# Sequential Mutations in a 66-Residue Minibinder against RNA Pyrophosphohydrolase from Parvularculaceae

The target is RNA pyrophosphohydrolase from Parvularculaceae, possibly a single domain of it.

Target sequence: MKELPDLADYRPNVGICVLNKQGLVWIGERIAHTPEEAARPFRWQMPQGGVDEGESPKDAAFRELYEETGLTTVRLLAMTPGWLVYDFPPDYKAKKQERWAGQRQKWVVMLFEGQDDEVNLEAHDPTEFSAWRWAPLADIEGLVVPFKRGIYRALAESFSPLAAHVAGSKPGDC

Starting binder sequence: MEEFKKIYEKQLEPYKDDEKYKEIMEQINKHYEEYIEKGDFDSMIKFMREADKVFDKYGIYFYIPN

Folding the sequences together gives this model.
């Protein structure tokens, strides 16, 4: 059972892990369009979006970050090694008429070097998030939609050493 | 430090029977040893960047089943 899926069946996507100088990460709450959606938990996530044709994952990360959060005062640190790949659940695919099997995501970690008032959730139309906060990376798995929990567990494993180092550093040591 | 190494060992487990596995592990371990020697923020960043290059070179990815 060591067969891996064909990456060609997975939609290219980028996610952005933005660390502040306290080692916390930026998360947003996706906009709810109905009262029923607003009452549901698990609408939090880090910024993410599709990679445009001819666009590198690095360039897509900066573009998506700005569009969804308004943030630009960031320094790119690293990416997850290789692609992180997950399936869309069957009911999601049926409801959305989704042709992709799932997504292949490159996750980019960045250090935020600005001030919180830089955040502008309305930097671009359409708006993705209605609220935002800084959160410990390990907490996010419990805040996201269930089918993304595995990705966020992997992200916590991959980026926690960076987050811990940032949290333990004096200002400017990074 | 051992937790960080265990993360990459887990990611590479599906590839352990691949004929290139030894070559991949040698490159990853080389960069990991350079990181362990210094143990600072910049070396951690360098390790992650070099590991990504190795994974891209060999087409390594982490599939997360539901």
């Amino acid at each position: 059972m060591k067969e891996l899926p064909d990456l060609a069946d997975y939609r290219p996507n980028v996610g952005i892990c933005v660390l502040n100088k306290q080692g916390l990460v930026w998360i947003g709450e996706r906009i709810a369009h109905t009262p029923e959606e607003a009452a549901r938990p698990f609408r939090w996530q880090m910024p993410q979006g599709g990679v445009d044709e001819g666009e590198s994952p690095k360039d897509a990360a900066f573009r998506e970050l700005y569009e969804e959060t308004g943030l630009t005062t960031v320094r790119l640190l690293a990416m997850t090694p290789g692609w992180l790949v997950y399936d869309f659940p069957p009911d999601y695919k049926a409801k959305k008429q989704e042709r992709w099997a799932g997504q292949r995501q490159k996750w980019v970690v960045m250090l935020f070097e600005g001030q919180d008032d830089e955040v502008n959730l309305e930097a671009h139309d359409p708006t993705e998030f209605s609220a935002w906060r800084w959160a410990p990376l390990a907490d996010i798995e419990g805040l996201v939609v269930p089918f993304k929990r595995g990705i966020y567990r992997a992200l916590a494993e991959s980026f926690s050493p960076l987050a811990a180092h940032v949290a333990g550093s004096k200002p400017g040591d990074c | 430090m051992e937790e960080f190494k265990k993360i990459y060992e887990k990611q590479l487990e599906p590839y352990k029977d691949d004929e290139k596995y030894k070559e991949i592990m040698e490159q990853i371990n080389k960069h990991y040893e350079e990181y362990i020697e210094k143990g600072d923020f910049d070396s951690m960043i360098k390790f992650m960047r070099e590991a990504d290059k190795v994974f891209d070179k060999y087409g390594i990815y982490f599939y997360i089943p539901n």

All structures here are computational models, and every shift in binding is a computed estimate, not a laboratory result.

## 1. Gln11→Arg

Residue 11 lies on the binder's first helix. In the starting design, which serves as the first template, Gln11 makes only marginal contact with the target's Ser158. The candidate ranks better and becomes the template. Arg11 forms a salt bridge with the target's Glu157, hydrogen bonds to Ser158 and to the backbone of Ala154, and also rests against Ala154. The likely reason is charge: a long, positive side chain suits a surface that presents an acid.

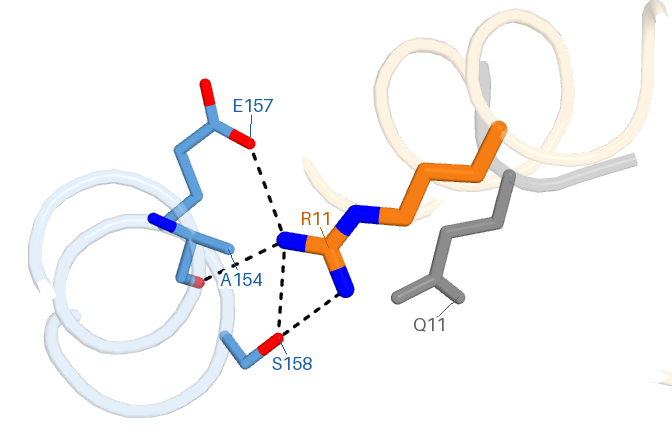
Close-up of Gln11→Arg, with the old side chain in gray, the new one in orange and the target's Ala154, Glu157 and Ser158 in blue. The close-ups each come from a single predicted structure, whose polar contacts are dashed; some don't hold up in repeat predictions, and the text doesn't count them.

## 2. Asp40→Tyr + Asp52→Glu

Binder Asp40, in the loop before helix 3, lies at the edge of the target's His165. Asp52, on helix 3, touches Pro81, hydrogen bonds to the backbone of Gly82 and pairs with Lys106, all on the target. The candidate ranks worse, and the template is kept. Tyr40 finds no lasting partner. Glu52 keeps Pro81 and the Lys106 salt bridge but loses the Gly82 hydrogen bond, perhaps because its side chain is longer. The two mutations' effects cannot be separated.

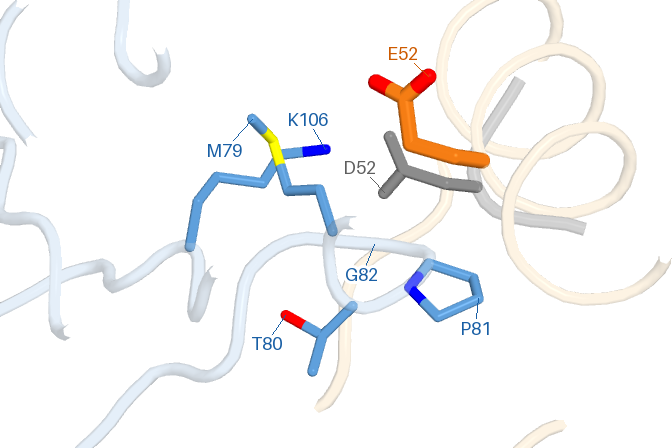
Close-up of Asp52→Glu with the target's Met79, Thr80, Pro81, Gly82 and Lys106.

## 3. Phe4→Arg + Asp40→Pro + Phe62→Leu

Binder Phe4, on helix 1, sits against the target's Ser158 and Pro161, while Asp40 only grazes His165. Phe62, in the C-terminal loop, covers the target's Leu84 and pairs backbone to backbone with Trp83 and Val85. This candidate underperforms the template in silico and is set aside. Arg4 retains Pro161 but not Ser158, and Pro40 gains contact with His165. Leu62 keeps the backbone pairing yet loses Leu84, plausibly because it is smaller than Phe. Which mutation costs most is unresolved.

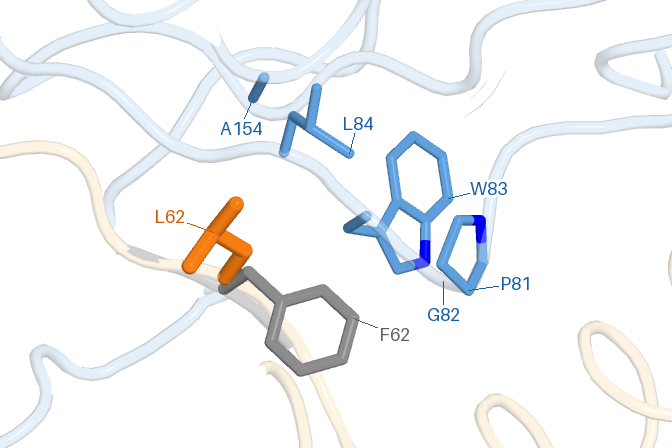
Close-up of Phe62→Leu with the target's Pro81, Gly82, Trp83, Leu84 and Ala154.

## 4. Ala51→Trp

Ala51, on the binder's helix 3, touches the target's Pro81. Predicted binding is essentially unchanged, so the template stays. Trp51 still meets Pro81, and no new target residue joins it there. Elsewhere, the binder's Tyr8 gains a hydrogen bond to the backbone of Pro81, while Phe4 loses Pro161 as Met1 takes it up. These exchanges may offset one another; the added aromatic bulk brings no clear benefit.

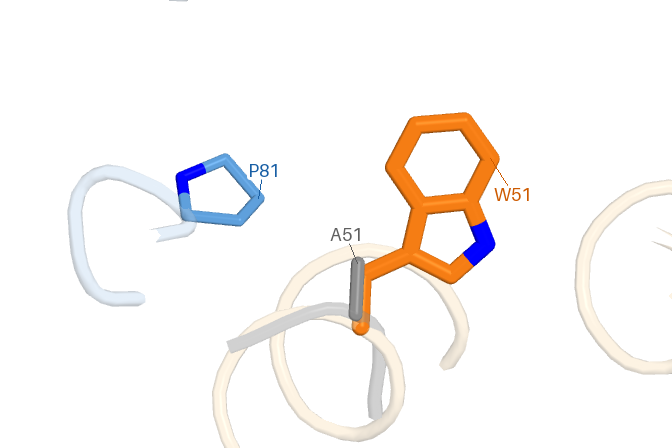
Close-up of Ala51→Trp with the target's Pro81.

## 5. Met44→Arg + Tyr63→Lys

Binder Met44, on helix 3, covers the target's Pro161, Leu162 and His165. Tyr63, in the C-terminal loop, lies against Pro5, Val85 and Asp87 and hydrogen bonds to Asp87. The pair leaves predicted binding about level, and the template does not change. Arg44 keeps Pro161 and Leu162 but drops His165. Lys63 keeps Pro5 and Val85 and exchanges the hydrogen bond for a salt bridge with Asp87, as expected of a positive side chain beside an acid.

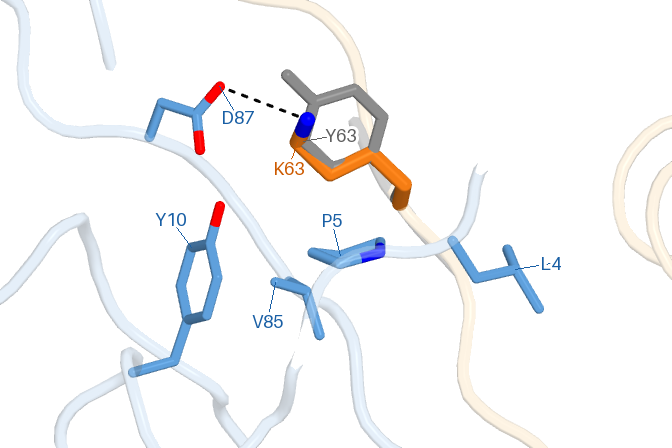
Close-up of Tyr63→Lys with the target's Leu4, Pro5, Tyr10, Val85 and Asp87.

## 6. Arg11→Phe

This mutation replaces the arginine that bonds to the target's Glu157, Ser158 and Ala154 backbone. The candidate comes out behind in the prediction, and Arg11 remains in the template. Phe11 is left with only slight contact with Ser158. Because this is a single mutation, the drop can be assigned to it: phenylalanine has no charge to offer Glu157 and no side-chain hydrogen bond to replace those lost.

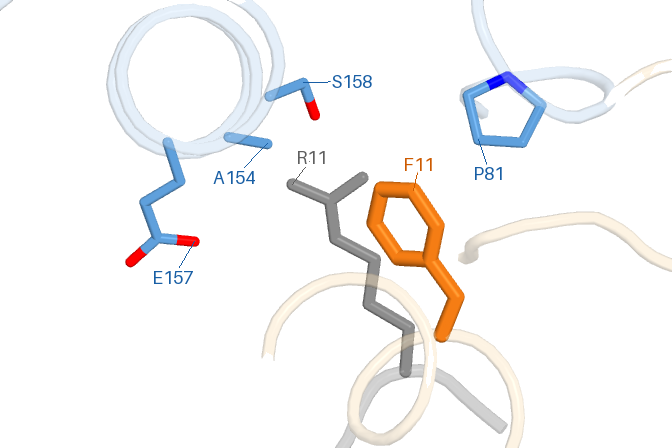
Close-up of Arg11→Phe with the target's Pro81, Ala154, Glu157 and Ser158.

## 7. Ile7→Val + Phe41→Trp + Ile45→Tyr

Binder Ile7, on helix 1, rests on the target's Glu157. On helix 3, Phe41 covers Leu77, Leu162, His165 and Val166, and Ile45 covers Leu77 and Leu162. The candidate ranks worse and is not carried forward. Val7 keeps Glu157. Trp41 loses Leu77 but reaches Cys174, while Tyr45 shifts to Leu76, Ala78 and Met79. With both larger aromatics leaving Leu77, a poorer fit to this greasy patch is a reasonable inference, though no single mutation can be blamed.

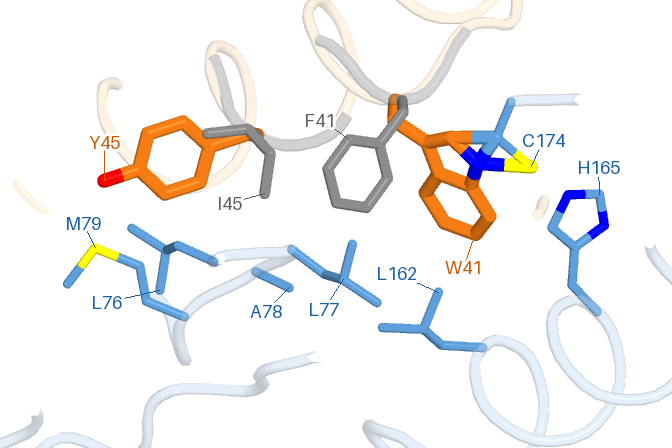
Close-up of Phe41→Trp and Ile45→Tyr, the old binder laid onto the new pose, with the target's Leu76, Leu77, Ala78, Met79, Leu162, His165 and Cys174.

## 8. Ile7→Glu + Asp56→Arg + Tyr63→Phe

In the template, binder Ile7 touches the target's Glu157, Asp56 on helix 3 forms a salt bridge with Lys106, and Tyr63 contacts Pro5, Val85 and Asp87, with a hydrogen bond to the last. The candidate ranks far worse, and the template stands. The model does not place this variant reliably, so its new contacts cannot be read. Charge offers a likely explanation: Glu7 would face an acid and Arg56 a lysine. The separate contributions remain unknown.

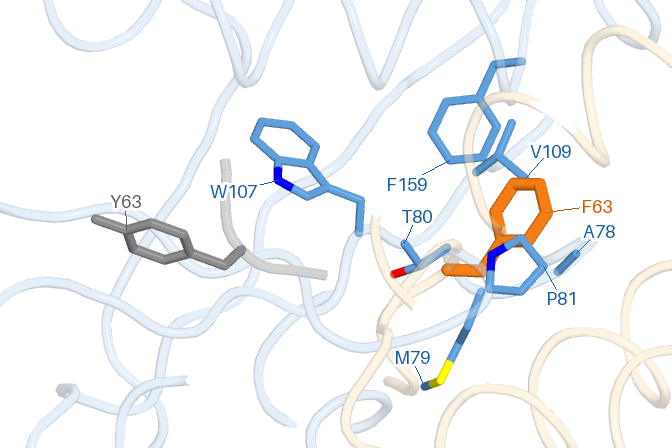
Close-up of Tyr63→Phe, the variant laid onto the earlier design's pose, with the target's Ala78, Met79, Thr80, Pro81, Trp107, Val109 and Phe159.

## 9. Ile45→Leu + Asp52→Ser + Tyr61→Leu

Binder Ile45 covers the target's Leu77 and Leu162, and Asp52 engages Pro81, the Gly82 backbone and Lys106. Tyr61, in the C-terminal loop, touches Leu4, Pro5, Leu7, Trp83 and Val85 and hydrogen bonds to the Pro5 backbone. Predicted binding is roughly unchanged, and the template is retained. Leu45 preserves its contacts, as its similar size and greasiness would suggest. Ser52 loses the salt bridge, and Leu61 keeps only Pro5, Leu7 and Val85. The contacts do not explain why such losses leave the ranking level.

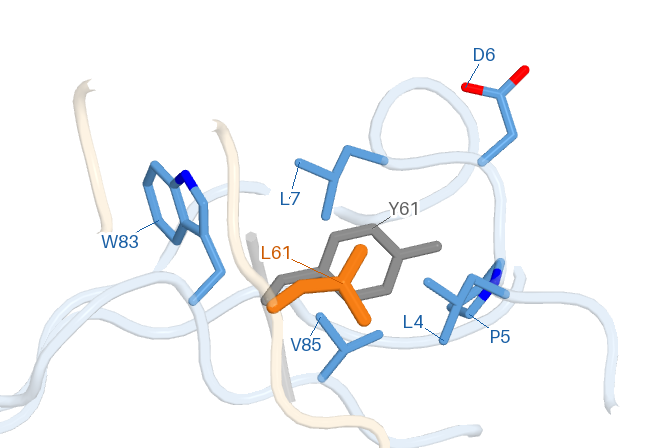
Close-up of Tyr61→Leu with the target's Leu4, Pro5, Asp6, Leu7, Trp83 and Val85.

## 10. Ala51→Thr + Phe55→Tyr

Both residues are on the binder's helix 3. Ala51 touches the target's Pro81, and Phe55 covers Pro81 and Gly82. The candidate outperforms the template in silico and replaces it. Thr51 and Tyr55 hold the same target residues as their predecessors. The binder's Arg49 gains a hydrogen bond to the Leu76 backbone, but Tyr8 and Arg11 each lose a packing contact. The contacts do not clearly account for the gain, nor show which mutation supplies it.

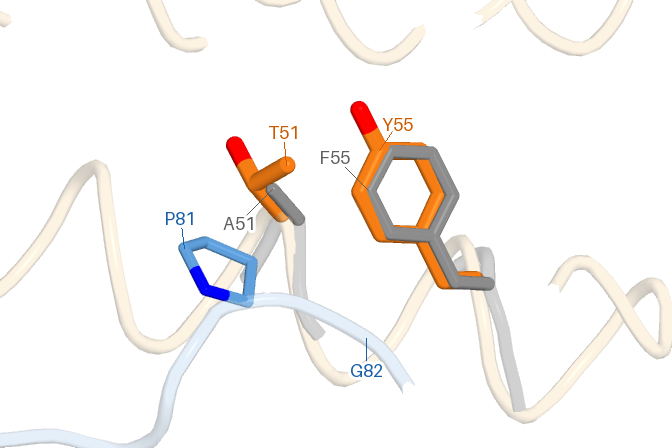
Close-up of Phe55→Tyr and Ala51→Thr with the target's Pro81 and Gly82.

## 11. Asp56→Leu + Tyr61→Trp + Phe62→Tyr

Binder Asp56 pairs with the target's Lys106. Tyr61 spans Leu4, Pro5, Leu7, Trp83 and Val85 and bonds to the Pro5 backbone, while Phe62 covers Leu84 and pairs with the Trp83 and Val85 backbones. The candidate ranks worse; the template continues. Leu56 has no steady contact, Trp61 keeps its neighbors but not the hydrogen bond, and Tyr62 keeps the backbone pairing but not Leu84. Removing a negative charge that faces a lysine probably contributes, though the trio does not isolate it.

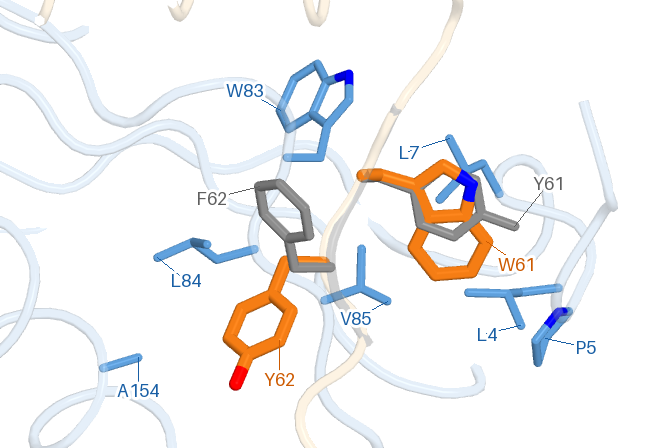
Close-up of Tyr61→Trp and Phe62→Tyr with the target's Leu4, Pro5, Leu7, Trp83, Leu84, Val85 and Ala154.

## 12. Pro65→Lys

Pro65, next to the binder's C-terminus, has no steady target contact. Predicted binding holds level, and the template is unaltered. Lys65 comes only marginally near the target's Gly150. With no acid engaged, the added charge seems to have little to act on.

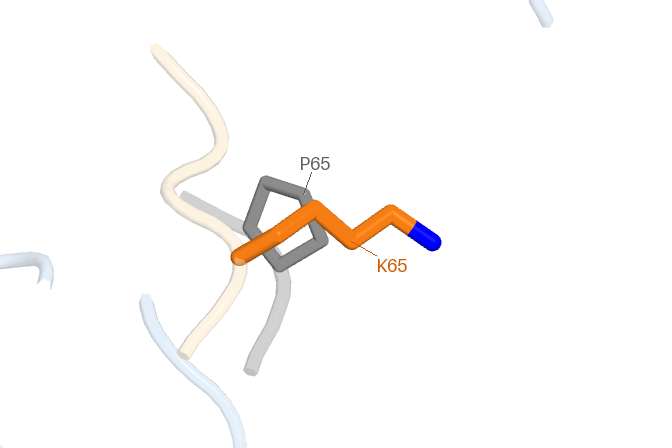
Close-up of Pro65→Lys, with no target residue close enough to be drawn.

## 13. Phe62→Val

Phe62 pairs through its backbone with the target's Trp83 and Val85, and its side chain covers Leu84. This candidate ranks about the same as the template, which is kept. Val62 maintains all of these contacts, although the binder's Met48 loses Pro81. A smaller greasy side chain appears sufficient here, at least on its own.

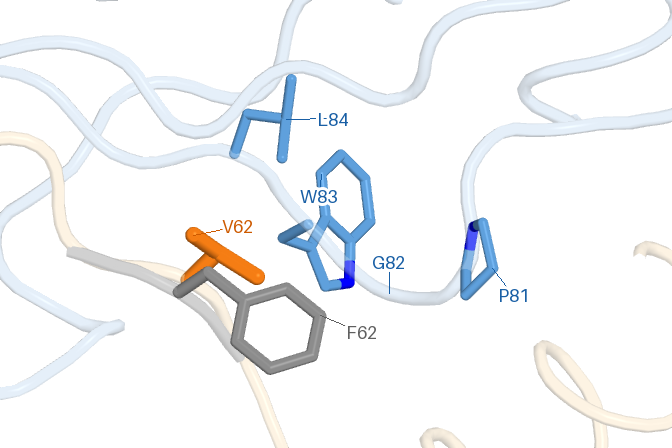
Close-up of Phe62→Val with the target's Pro81, Gly82, Trp83 and Leu84.

## 14. Ile7→Leu + Asp17→Lys + Ile45→Leu

Binder Ile7 touches the target's Glu157, Asp17 lies in a loop without steady target contact, and Ile45 covers Leu77 and Leu162. There is no meaningful change in predicted binding, and the template remains. Leu7 and Leu45 reproduce the earlier contacts, and Lys17 still has none. The Ile-to-Leu exchanges preserve size and greasiness, which fits the flat result.

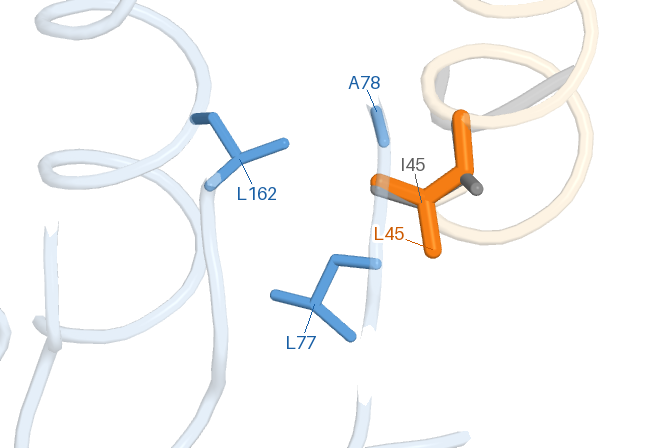
Close-up of Ile45→Leu with the target's Leu77, Ala78 and Leu162.

## 15. Phe4→His + Tyr63→Asn + Ile64→Tyr

Binder Phe4 rests on the target's Pro161. Tyr63 touches Pro5, Val85 and Asp87 and hydrogen bonds to Asp87, while Ile64 covers Gly150 and Ile151 and pairs with the Val85 backbone. The candidate comes out behind in the prediction and is dropped. His4 keeps Pro161, and Tyr64 even adds Leu84 and Ala154. Asn63, however, retains only Pro5; its short side chain may be one cause, but the three mutations are inseparable.

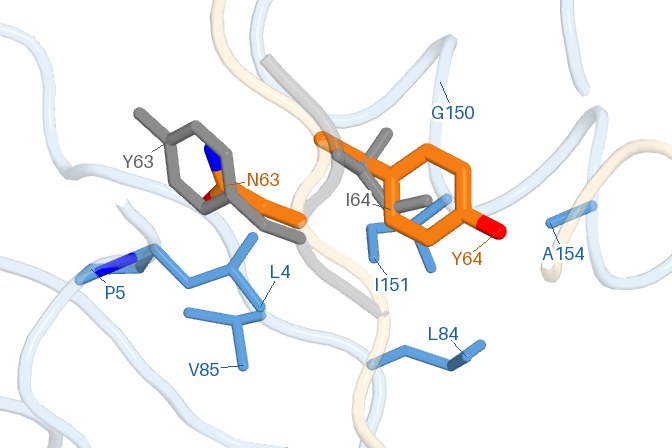
Close-up of Ile64→Tyr and Tyr63→Asn with the target's Leu4, Pro5, Leu84, Val85, Gly150, Ile151 and Ala154.

## 16. Tyr15→Met + Phe62→Trp

Binder Tyr15, on helix 1, touches the target's Leu4. Phe62 covers Leu84 and pairs with the Trp83 and Val85 backbones. The candidate ranks far worse, leaving the template in place. Met15 has no steady contact, and Trp62 keeps the backbone pairing but exchanges Leu84 for Ala154. The binder's Arg11 also loses its salt bridge with Glu157. The larger Trp62 may disturb its surroundings, but the pair leaves this open.

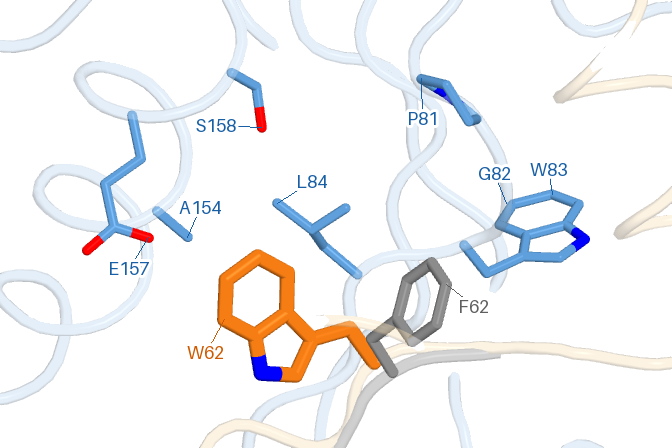
Close-up of Phe62→Trp with the target's Pro81, Gly82, Trp83, Leu84, Ala154, Glu157 and Ser158.

## 17. Tyr63→Arg

Tyr63 lies against the target's Pro5, Val85 and Asp87 and hydrogen bonds to Asp87. Predicted binding is about the same, so the template keeps its tyrosine. Arg63 forms a salt bridge with Asp87 and still touches Pro5, but loses Val85. Gained charge pairing may simply balance the lost packing.

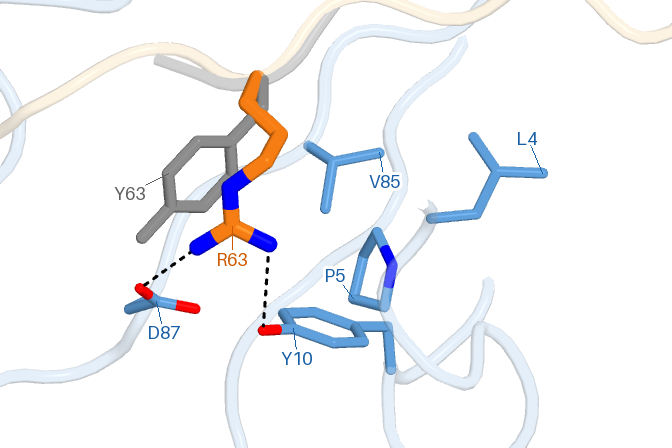
Close-up of Tyr63→Arg with the target's Leu4, Pro5, Tyr10, Val85 and Asp87.

## 18. Arg11→Lys + Met48→Ile + Tyr55→Asp

Binder Arg11 bonds to the target's Glu157, Ser158 and Ala154 backbone. Met48, on helix 3, fills in among Ala78, Pro81, Phe159 and Leu162, and Tyr55 covers Pro81 and Gly82. The candidate ranks far worse and is discarded. Its modelled placement is too uncertain for contacts to be compared. Asp55 would put a small, charged group where an aromatic ring had packed, a plausible but unisolated cause.

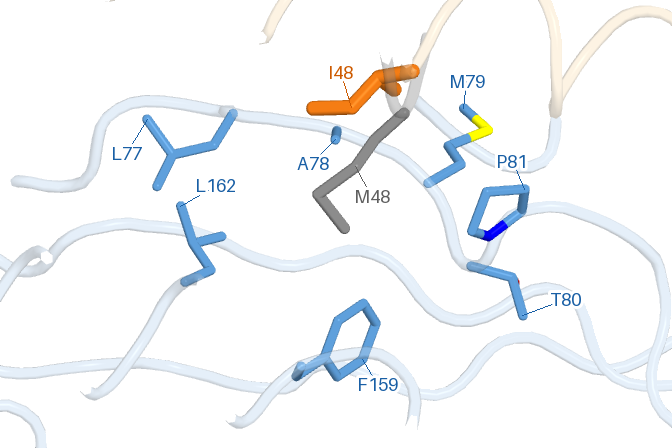
Close-up of Met48→Ile, the variant laid onto the earlier design's pose, with the target's Leu77, Ala78, Met79, Thr80, Pro81, Phe159 and Leu162.

## 19. Phe4→Tyr + Ile7→Leu + Tyr63→Arg

Binder Phe4 rests on the target's Pro161, Ile7 touches Glu157, and Tyr63 contacts Pro5, Val85 and Asp87, including a hydrogen bond to Asp87. The candidate ranks better and becomes the template. Tyr4 keeps Pro161 and adds a hydrogen bond to the Ser158 backbone; Leu7 keeps Glu157; Arg63 pairs with Asp87 and hydrogen bonds to Tyr10. The added polar contacts plausibly help, despite hydrogen bonds lost at the binder's Arg49 and Tyr61. Credit belongs to the combination.

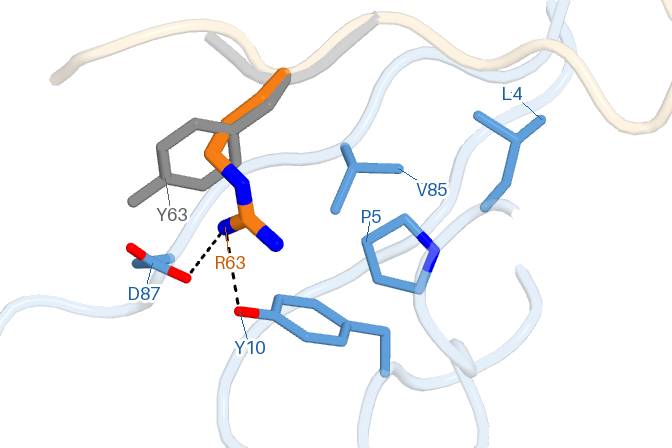
Close-up of Tyr63→Arg with the target's Leu4, Pro5, Tyr10, Val85 and Asp87.

## Final design

The last template is the overall best, ranking far better than the starting design in the prediction. It carries Tyr4, Leu7, Arg11, Thr51, Tyr55 and Arg63.

Final binder sequence: MEEYKKLYEKRLEPYKDDEKYKEIMEQINKHYEEYIEKGDFDSMIKFMRETDKVYDKYGIYFRIPN

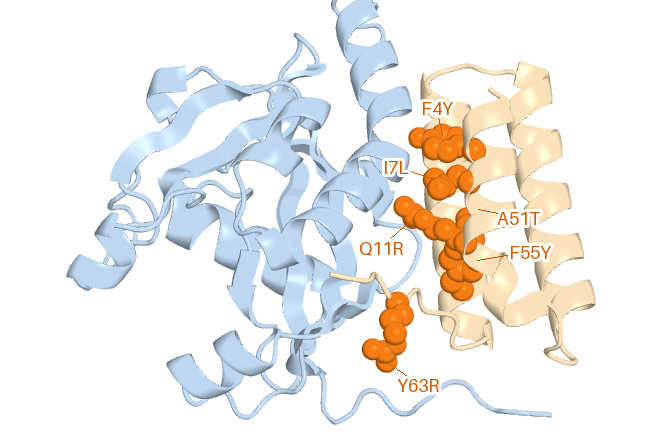
The whole final complex, with the target in pale blue, the binder in pale orange and the side chains that differ from the start as orange spheres.

## What this target wants from a binder

The predictions favor a greasy core flanked by matched charges. On the binder's helix 3, Phe41, Ile45 and Met48 cover a patch that includes the target's Leu77, Ala78, Leu162 and His165. Leucine is tolerated at 45, whereas larger aromatics at 41 and 45 appear only in a losing combination. An aromatic residue at 55 suits Pro81 and Gly82.

The clearest single lesson is arginine at 11, facing Glu157: it beats glutamine and phenylalanine in isolation. At 63, lysine or arginine can pair with Asp87, but arginine alone brings no gain; its benefit appears only alongside Tyr4 and Leu7. Acids at 52 and 56 match Lys106. Replacing Asp56 accompanies losses in both groups tried, though Asp52→Ser sits in a group that ranks level.

In the C-terminal loop, residue 62 keeps its backbone pairing with Trp83 and Val85 in every variant tried. Phenylalanine or valine serves there, while tryptophan, tyrosine and leucine occur only in losing groups. Aromatic residues at 4 suit Pro161, with tyrosine in the best combination.

What to avoid, with the caution that grouped mutations demand, is an acid at 7 beside Glu157, a positive charge at 56 beside Lys106, and extra bulk that brings no new contact.